Engineer: The binder covers a patch of strands, with adjoining helices and loops, on a ClpS core domain-containing adaptor protein from flowering plants.

The target sequence is: MKDKRGTGSGDSYRVLLIDDTRHSEKLVAKVLPQVVPSVTPDDARKLFHESREHGMAIVIVTVKEHAEFYAQMMVRGGLRSTIEPDSSTL

The starting nanobody is: QVQLQESGGGLVQAGGSLRLSCAGSGRISSFGNVAWFRQAPGKEREFVSSIFMYNDIIVYRDSVKGRFTIARDNAANAVYLQMNSLKPEDTAVYYCAARESRRIPQYWGQGTQVTVSS

Predicted starting complex, target first:
Amino acid sequence: MKDKRGTGSGDSYRVLLIDDTRHSEKLVAKVLPQVVPSVTPDDARKLFHESREHGMAIVIVTVKEHAEFYAQMMVRGGLRSTIEPDSSTL
Amino acid sequence: QVQLQESGGGLVQAGGSLRLSCAGSGRISSFGNVAWFRQAPGKEREFVSSIFMYNDIIVYRDSVKGRFTIARDNAANAVYLQMNSLKPEDTAVYYCAARESRRIPQYWGQGTQVTVSS
């Protein structure tokens, strides 16, 4: 079940865009690509609409330190963000 | 396999209250997110509220903020939606949904009817 080598699915975290009334398509399309270079403005617009429809959207999945950095930069850019583990360990 | 079941719906007068429950056959706390959606006749299903199990972040649709409260009870293996100050526009079938690793909810309950009469 668990691997002590410090690798595996438990090392991956989702960076989330959490729906918020302060968000707009324009703001998200500006900020997300600045924070996460692999996200295009078109991707960001889709993620905004997904977050509006479902309360959240997954922006990227990465290692914890990078996920924390991305979430912090999203917050500084005016977006509501958090991280969560990508998989269950149960 | 997780199965979700909603309960607590019914007919209520405007201004009244109802509490919806979402129970699962598996551990609800193991999901990343549990959410409530609703669908009125002739309209698309819309998001109502959700709770993130990792850090207890809660999201509400603007139109229900301040009137609805989502909460979880791990001992009861349930998520609740307390609905106060109900309005006729809250009339809908309410669905509990759970998401693990995918962008959209993977598991849905069958729904519970909420009818608010004026």

Analyst: Numbering runs sequentially along each chain, with no antibody scheme. Every structure and binding outcome here is computed rather than measured. Each step is compared with the parent, the best design up to that point.

Engineer: The first replacement is F to Y at position 52, in CDR2, where the ring rests on target L16, I18 and M56. Is it likely to make the binder stickier?

Analyst: No, likely less sticky, and no reliable pose emerges. Those three side chains form a greasy patch, which probably offers the added hydroxyl no partner.

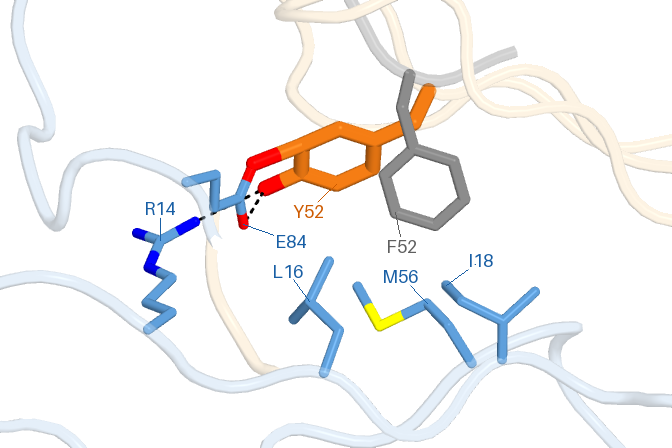
F to Y at position 52 near target L16, I18 and M56, with the old side chain gray, the new one orange and target residues blue. The close-ups each come from a single predicted structure, whose polar contacts are dashed; only those that persist from model to model count as bonds in the text.

Engineer: Binder V59, also in CDR2, only grazes target I18, D19, G55 and R80. Does V to I at position 59 bring about stronger binding?

Analyst: No, predicted binding weakens, and the placement becomes uncertain. There may be little room for even one more carbon.

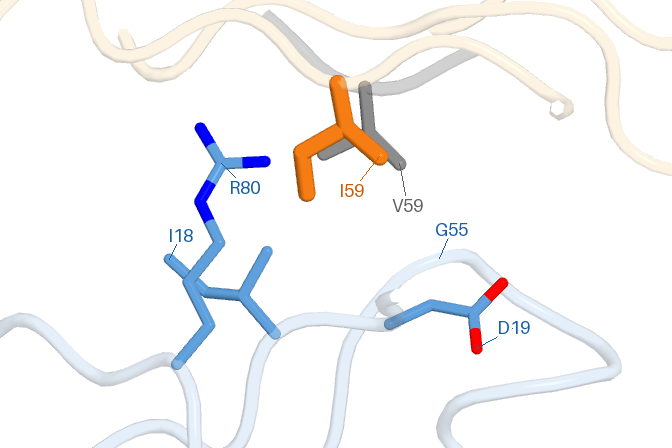
V to I at position 59, with target I18, D19, G55 and R80.

Engineer: Next come S to L at position 30 in CDR1 and S to E at position 101 in CDR3. The first serine brushes target S88 and L90, the second target R14, I58 and D86. Does the pair weaken or strengthen the association?

Analyst: The prediction is that it weakens it, with no dependable pose. Glutamate might be repelled by target D86, but either replacement could be responsible.

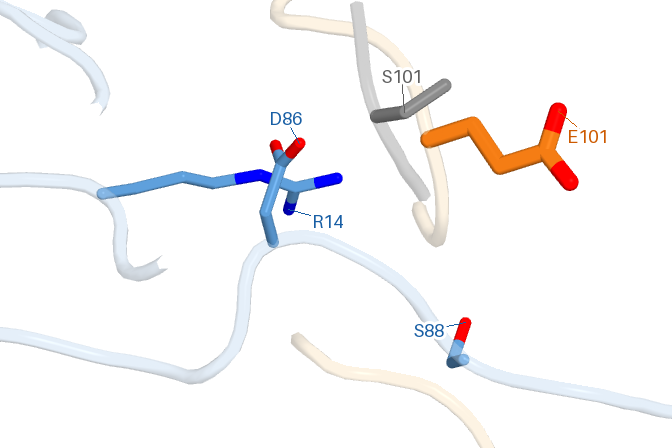
S to E at position 101, with target R14, D86 and S88.

Engineer: In CDR3, I104 lies against target H54. How does I to Y at position 104 affect recognition?

Analyst: Predicted recognition improves, so this becomes the parent. Tyrosine stays on target H54, and binder E100 gains contact with target L90. A flat aromatic ring plausibly fits the histidine better than a branched chain does.

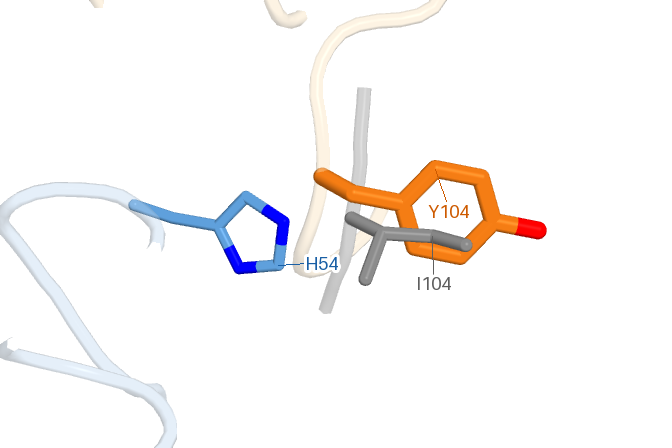
I to Y at position 104, beside target H54.

Engineer: Take I to F at position 57 with Y to F at position 104. The CDR2 isoleucine leans on target T82, and the tyrosine on target H54. Is the binder likely to be stickier?

Analyst: No, likely much less sticky, and it has no convincing placement. A ring may be too bulky beside target T82, or the tyrosine hydroxyl may matter; this step cannot separate the two.

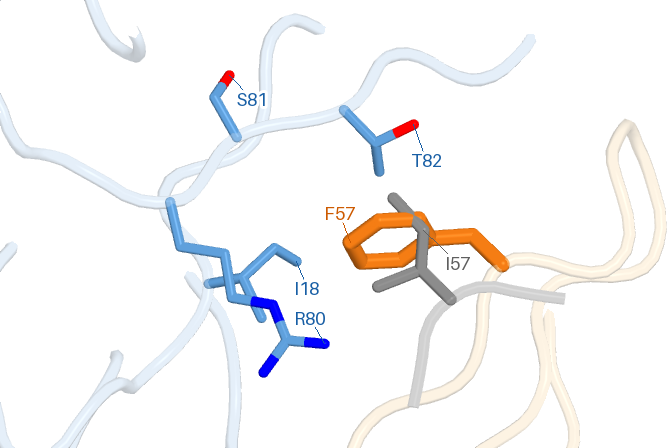
I to F at position 57, with target I18, R80, S81 and T82.

Engineer: R99 in CDR3 contacts target M56 and forms a salt bridge with target E84, though it sits near the like charge of target R14. Does R to Y at position 99 give stronger binding?

Analyst: No, predicted binding weakens sharply, leaving no trustworthy pose. Tyrosine cannot supply the salt bridge, which seems to be worth more than relief from the nearby positive charge.

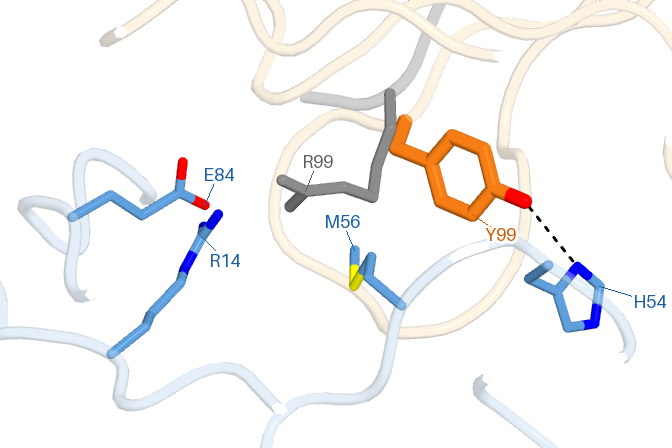
R to Y at position 99, with target R14, H54, M56 and E84.

Engineer: Binder S101 now makes only glancing contact with target R14, I58 and S87. Does S to G at position 101 weaken or strengthen the association?

Analyst: It is predicted to strengthen it, and the glycine is carried forward. Its backbone hydrogen-bonds to target R14. Binder R102 settles against target R14 and I58, despite the like charge of the former, while binder R103 loses its packing on target E50. Glycine's flexibility may let the loop lie more comfortably.

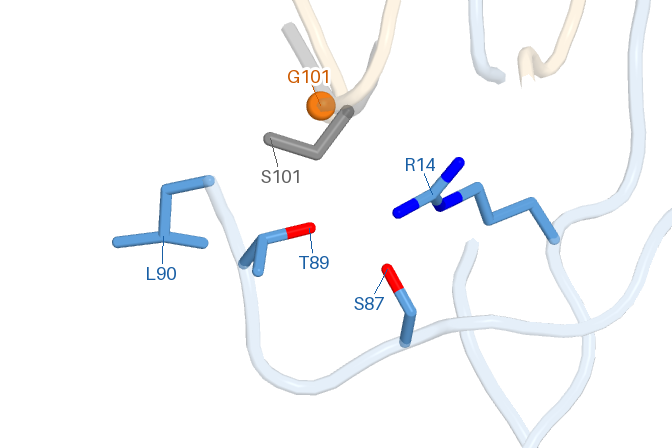
S to G at position 101, with target R14, S87, T89 and L90.

Engineer: What happens to recognition with E to Y at position 100 and R to W at position 102? The glutamate skims target R14, S87 and T89. The arginine rests on target R14 and I58 and forms a salt bridge with target D86.

Analyst: Predicted recognition suffers badly, and the pose is unresolved. Two large rings could crowd the loop, and tryptophan cannot pair with the aspartate's charge, but the share of each is unknown.

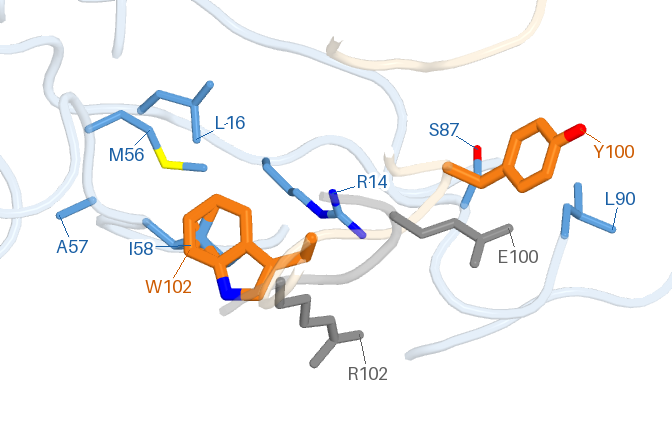
E to Y at position 100 and R to W at position 102, with target residues including R14, I58 and S87.

Engineer: Consider Y to H at position 54 with R to N at position 99. The CDR2 tyrosine covers target I83, E84 and P85, and the arginine still meets target M56 and E84, close to R14. Is that likely to be stickier?

Analyst: No, likely far less sticky, with no firm pose. Both variants lacking R99 fare poorly, consistent with a need for its salt bridge, although the smaller ring at 54 may also cost packing.

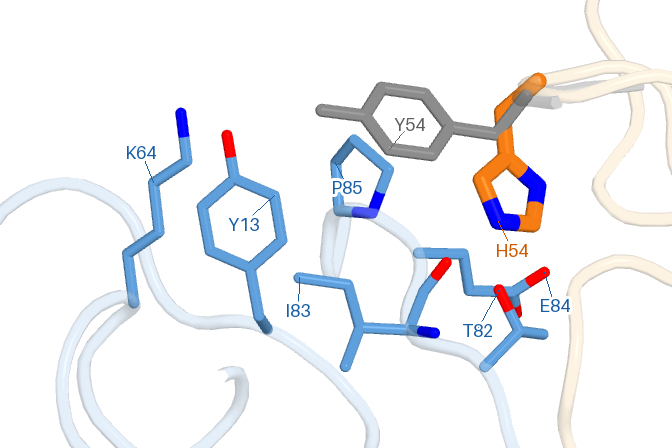
Y to H at position 54, laid onto the parent's pose, with target residues including I83, E84 and P85.

Engineer: Now G to K at position 32 and G to F at position 101. The first glycine, in CDR1, hardly reaches target E84; the second bonds through its backbone to target R14. Does stronger binding result?

Analyst: No, predicted binding weakens. Lysine lies on target E84 and hydrogen-bonds to the backbone of P85. Phenylalanine keeps the R14 bond and reaches target S88, and binder D62 gains a hydrogen bond to target T21. However, binder Y54 leaves target E84 and binder R102 leaves target R14. The added bulk may displace useful neighbours.

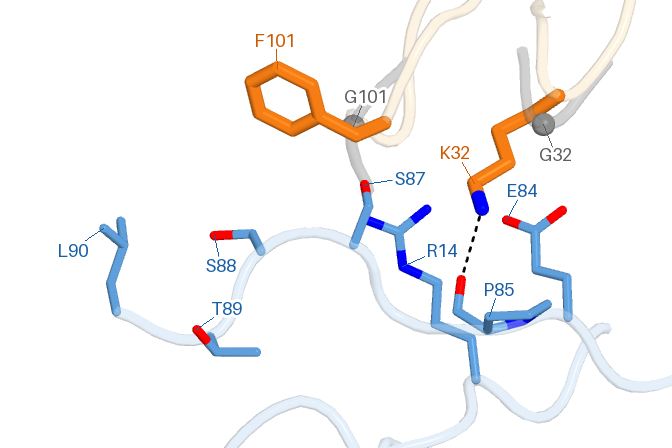
G to K at position 32 and G to F at position 101, with target residues including R14, E84, P85 and S88.

Engineer: Binder I58, in CDR2, makes a backbone hydrogen bond to target R80. Does I to L at position 58 weaken or strengthen the association?

Analyst: It does neither in the prediction, so the parent stays. The bond persists, and binder R102 picks up target V61. A backbone contact would be expected to tolerate such a similar side chain.

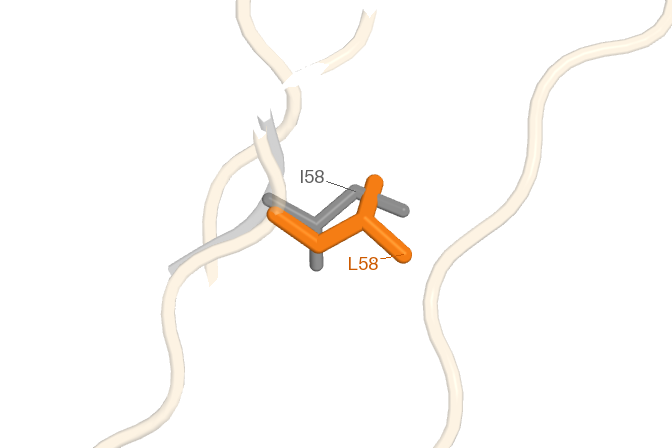
I to L at position 58, with no target residue close enough to be drawn.

Engineer: N55 in CDR2 hydrogen-bonds to target T82. What is the effect on recognition of N to D at position 55?

Analyst: Predicted recognition suffers greatly. Aspartate still bonds to target T82, and binder E100 adds a backbone bond to target R14, so the contacts do not explain the loss. One possibility is that a negative charge is costly to bury here.

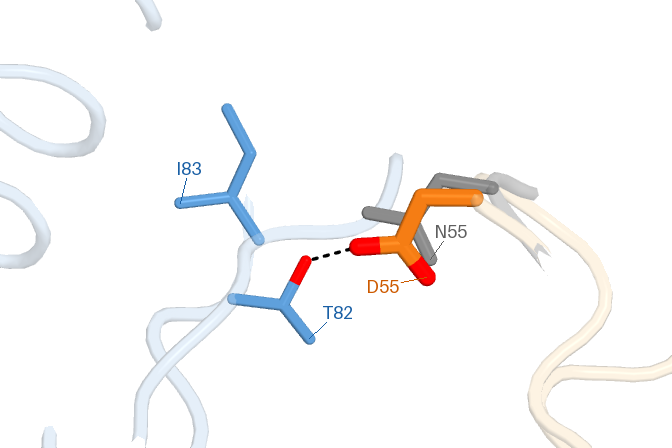
N to D at position 55, with target T82 and I83.

Engineer: In this parent, V59 sits against target I18 and D19. Is V to Y at position 59 likely to make the binder stickier?

Analyst: No, likely much less sticky. Tyrosine contacts target I18 and R80, and binder D62 bonds to target T21. But binder I58 loses its backbone bond to target R80, binder F47 comes off target H54, and binder K65 nears the like charge of target R80. Together with the isoleucine result, this suggests a tight space.

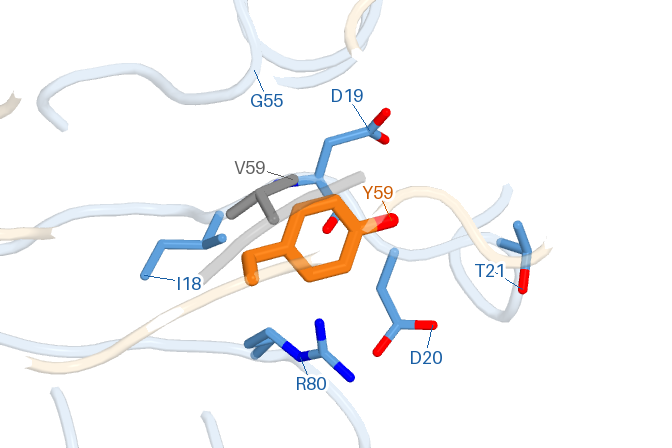
V to Y at position 59, with target residues including I18, D19 and R80.

Engineer: Does F to G at position 52 with R to L at position 102 bring stronger binding? The phenylalanine covers target L16, I18 and M56, while the arginine meets target R14, I58 and D86.

Analyst: No, predicted binding falls steeply, and no credible pose remains. Glycine would leave the hydrophobic patch bare, and leucine cannot form the salt bridge to target D86. Either loss could contribute.

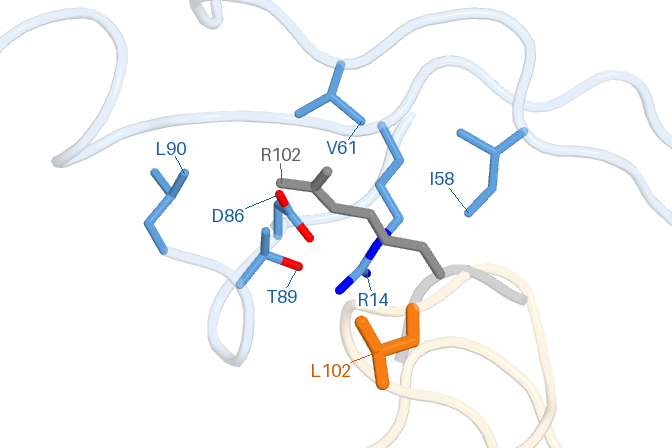
R to L at position 102, with target residues including R14, I58 and D86.

Engineer: Next are G to S at position 32, which only grazes target E84, and I to V at position 57, which rests on target T82. Does this variant weaken or strengthen the association?

Analyst: It strengthens the predicted association and becomes the parent. Serine hydrogen-bonds to target R14, and valine keeps the T82 contact. Binder D62 bonds to target T21 and binder R103 forms a salt bridge with target E50, while binder R102 withdraws from target R14 and I58. Small side chains may supply contacts without crowding, though neither replacement can be credited alone.

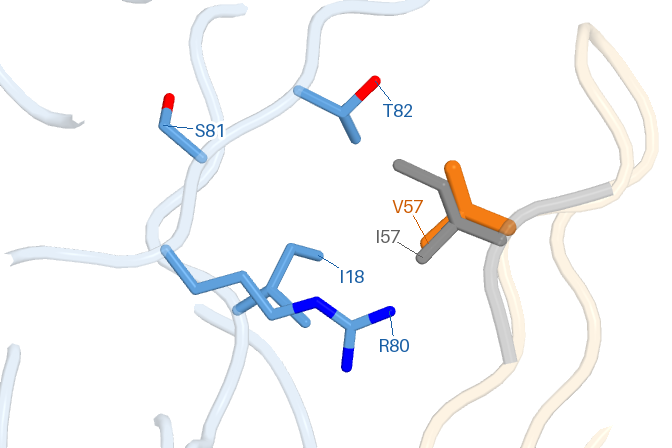
I to V at position 57, with target I18, R80, S81 and T82.

Engineer: F31 in CDR1 has no consistent contact with the target. How does F to L at position 31 affect recognition?

Analyst: Predicted recognition looks essentially the same, and the parent is kept. Leucine makes no lasting contact either. Binder R102 returns to target R14 and I58 while binder R103 loses its salt bridge to target E50, so these CDR3 arrangements may be about equally good.

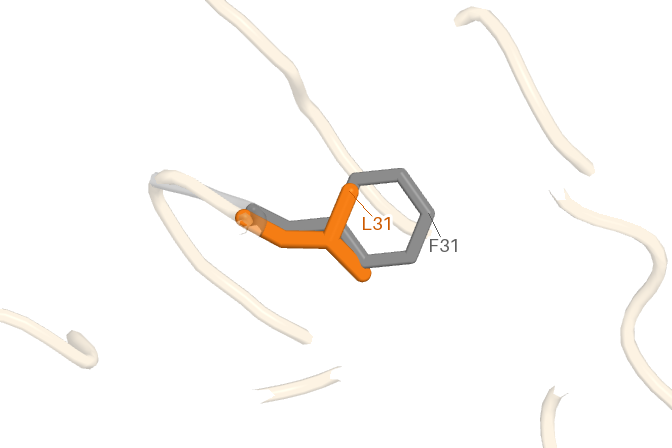
F to L at position 31, with no target residue near enough to be drawn.

Engineer: Which design is best overall?

Analyst: The one carrying I to Y at position 104, S to G at position 101, G to S at position 32 and I to V at position 57. It is predicted to bind far better than the start, with a confidently modelled interface.

Its sequence is: QVQLQESGGGLVQAGGSLRLSCAGSGRISSFSNVAWFRQAPGKEREFVSSIFMYNDVIVYRDSVKGRFTIARDNAANAVYLQMNSLKPEDTAVYYCAAREGRRYPQYWGQGTQVTVSS

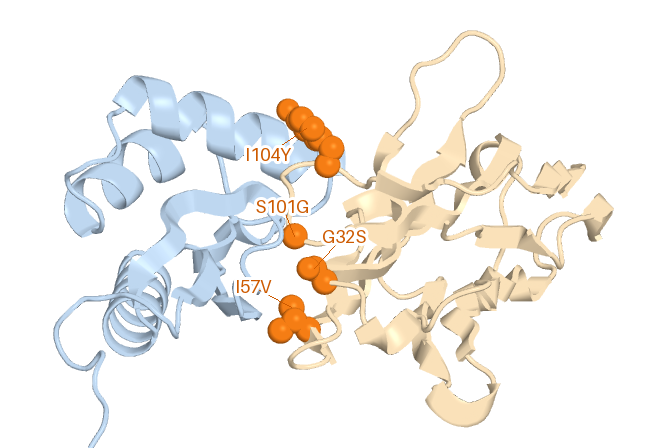
The final complex, with the target pale blue, the binder pale orange and side chains that differ from the start as orange spheres.

Engineer: What does this target want from a binder?

Analyst: The predictions favor phenylalanine at binder position 52 over target L16, I18 and M56, and arginine at 99 pairing with target E84. They favor tyrosine at 104 on target H54, which framework F37 and F47 also contact. Binder Y54 covers target Y13 and I83 through P85, though it is never replaced alone.

Along the target's R80 to T82 stretch, they favor neutral asparagine at binder position 55 and a backbone bond from 58, where isoleucine or leucine serves, with compact valines at 57 and 59. Near target R14, the best design has glycine at 101 and serine at 32, both hydrogen-bonding. Binder D62 on target T21 and binder R103 on target E50 add polar contacts that come and go.

The predictions argue against a hydroxyl on the ring at 52, a negative charge at 55, extra bulk at 59 and giving up R99. Larger residues at 32, 57 and 100 to 102 also look unfavorable, though that evidence comes only from paired replacements.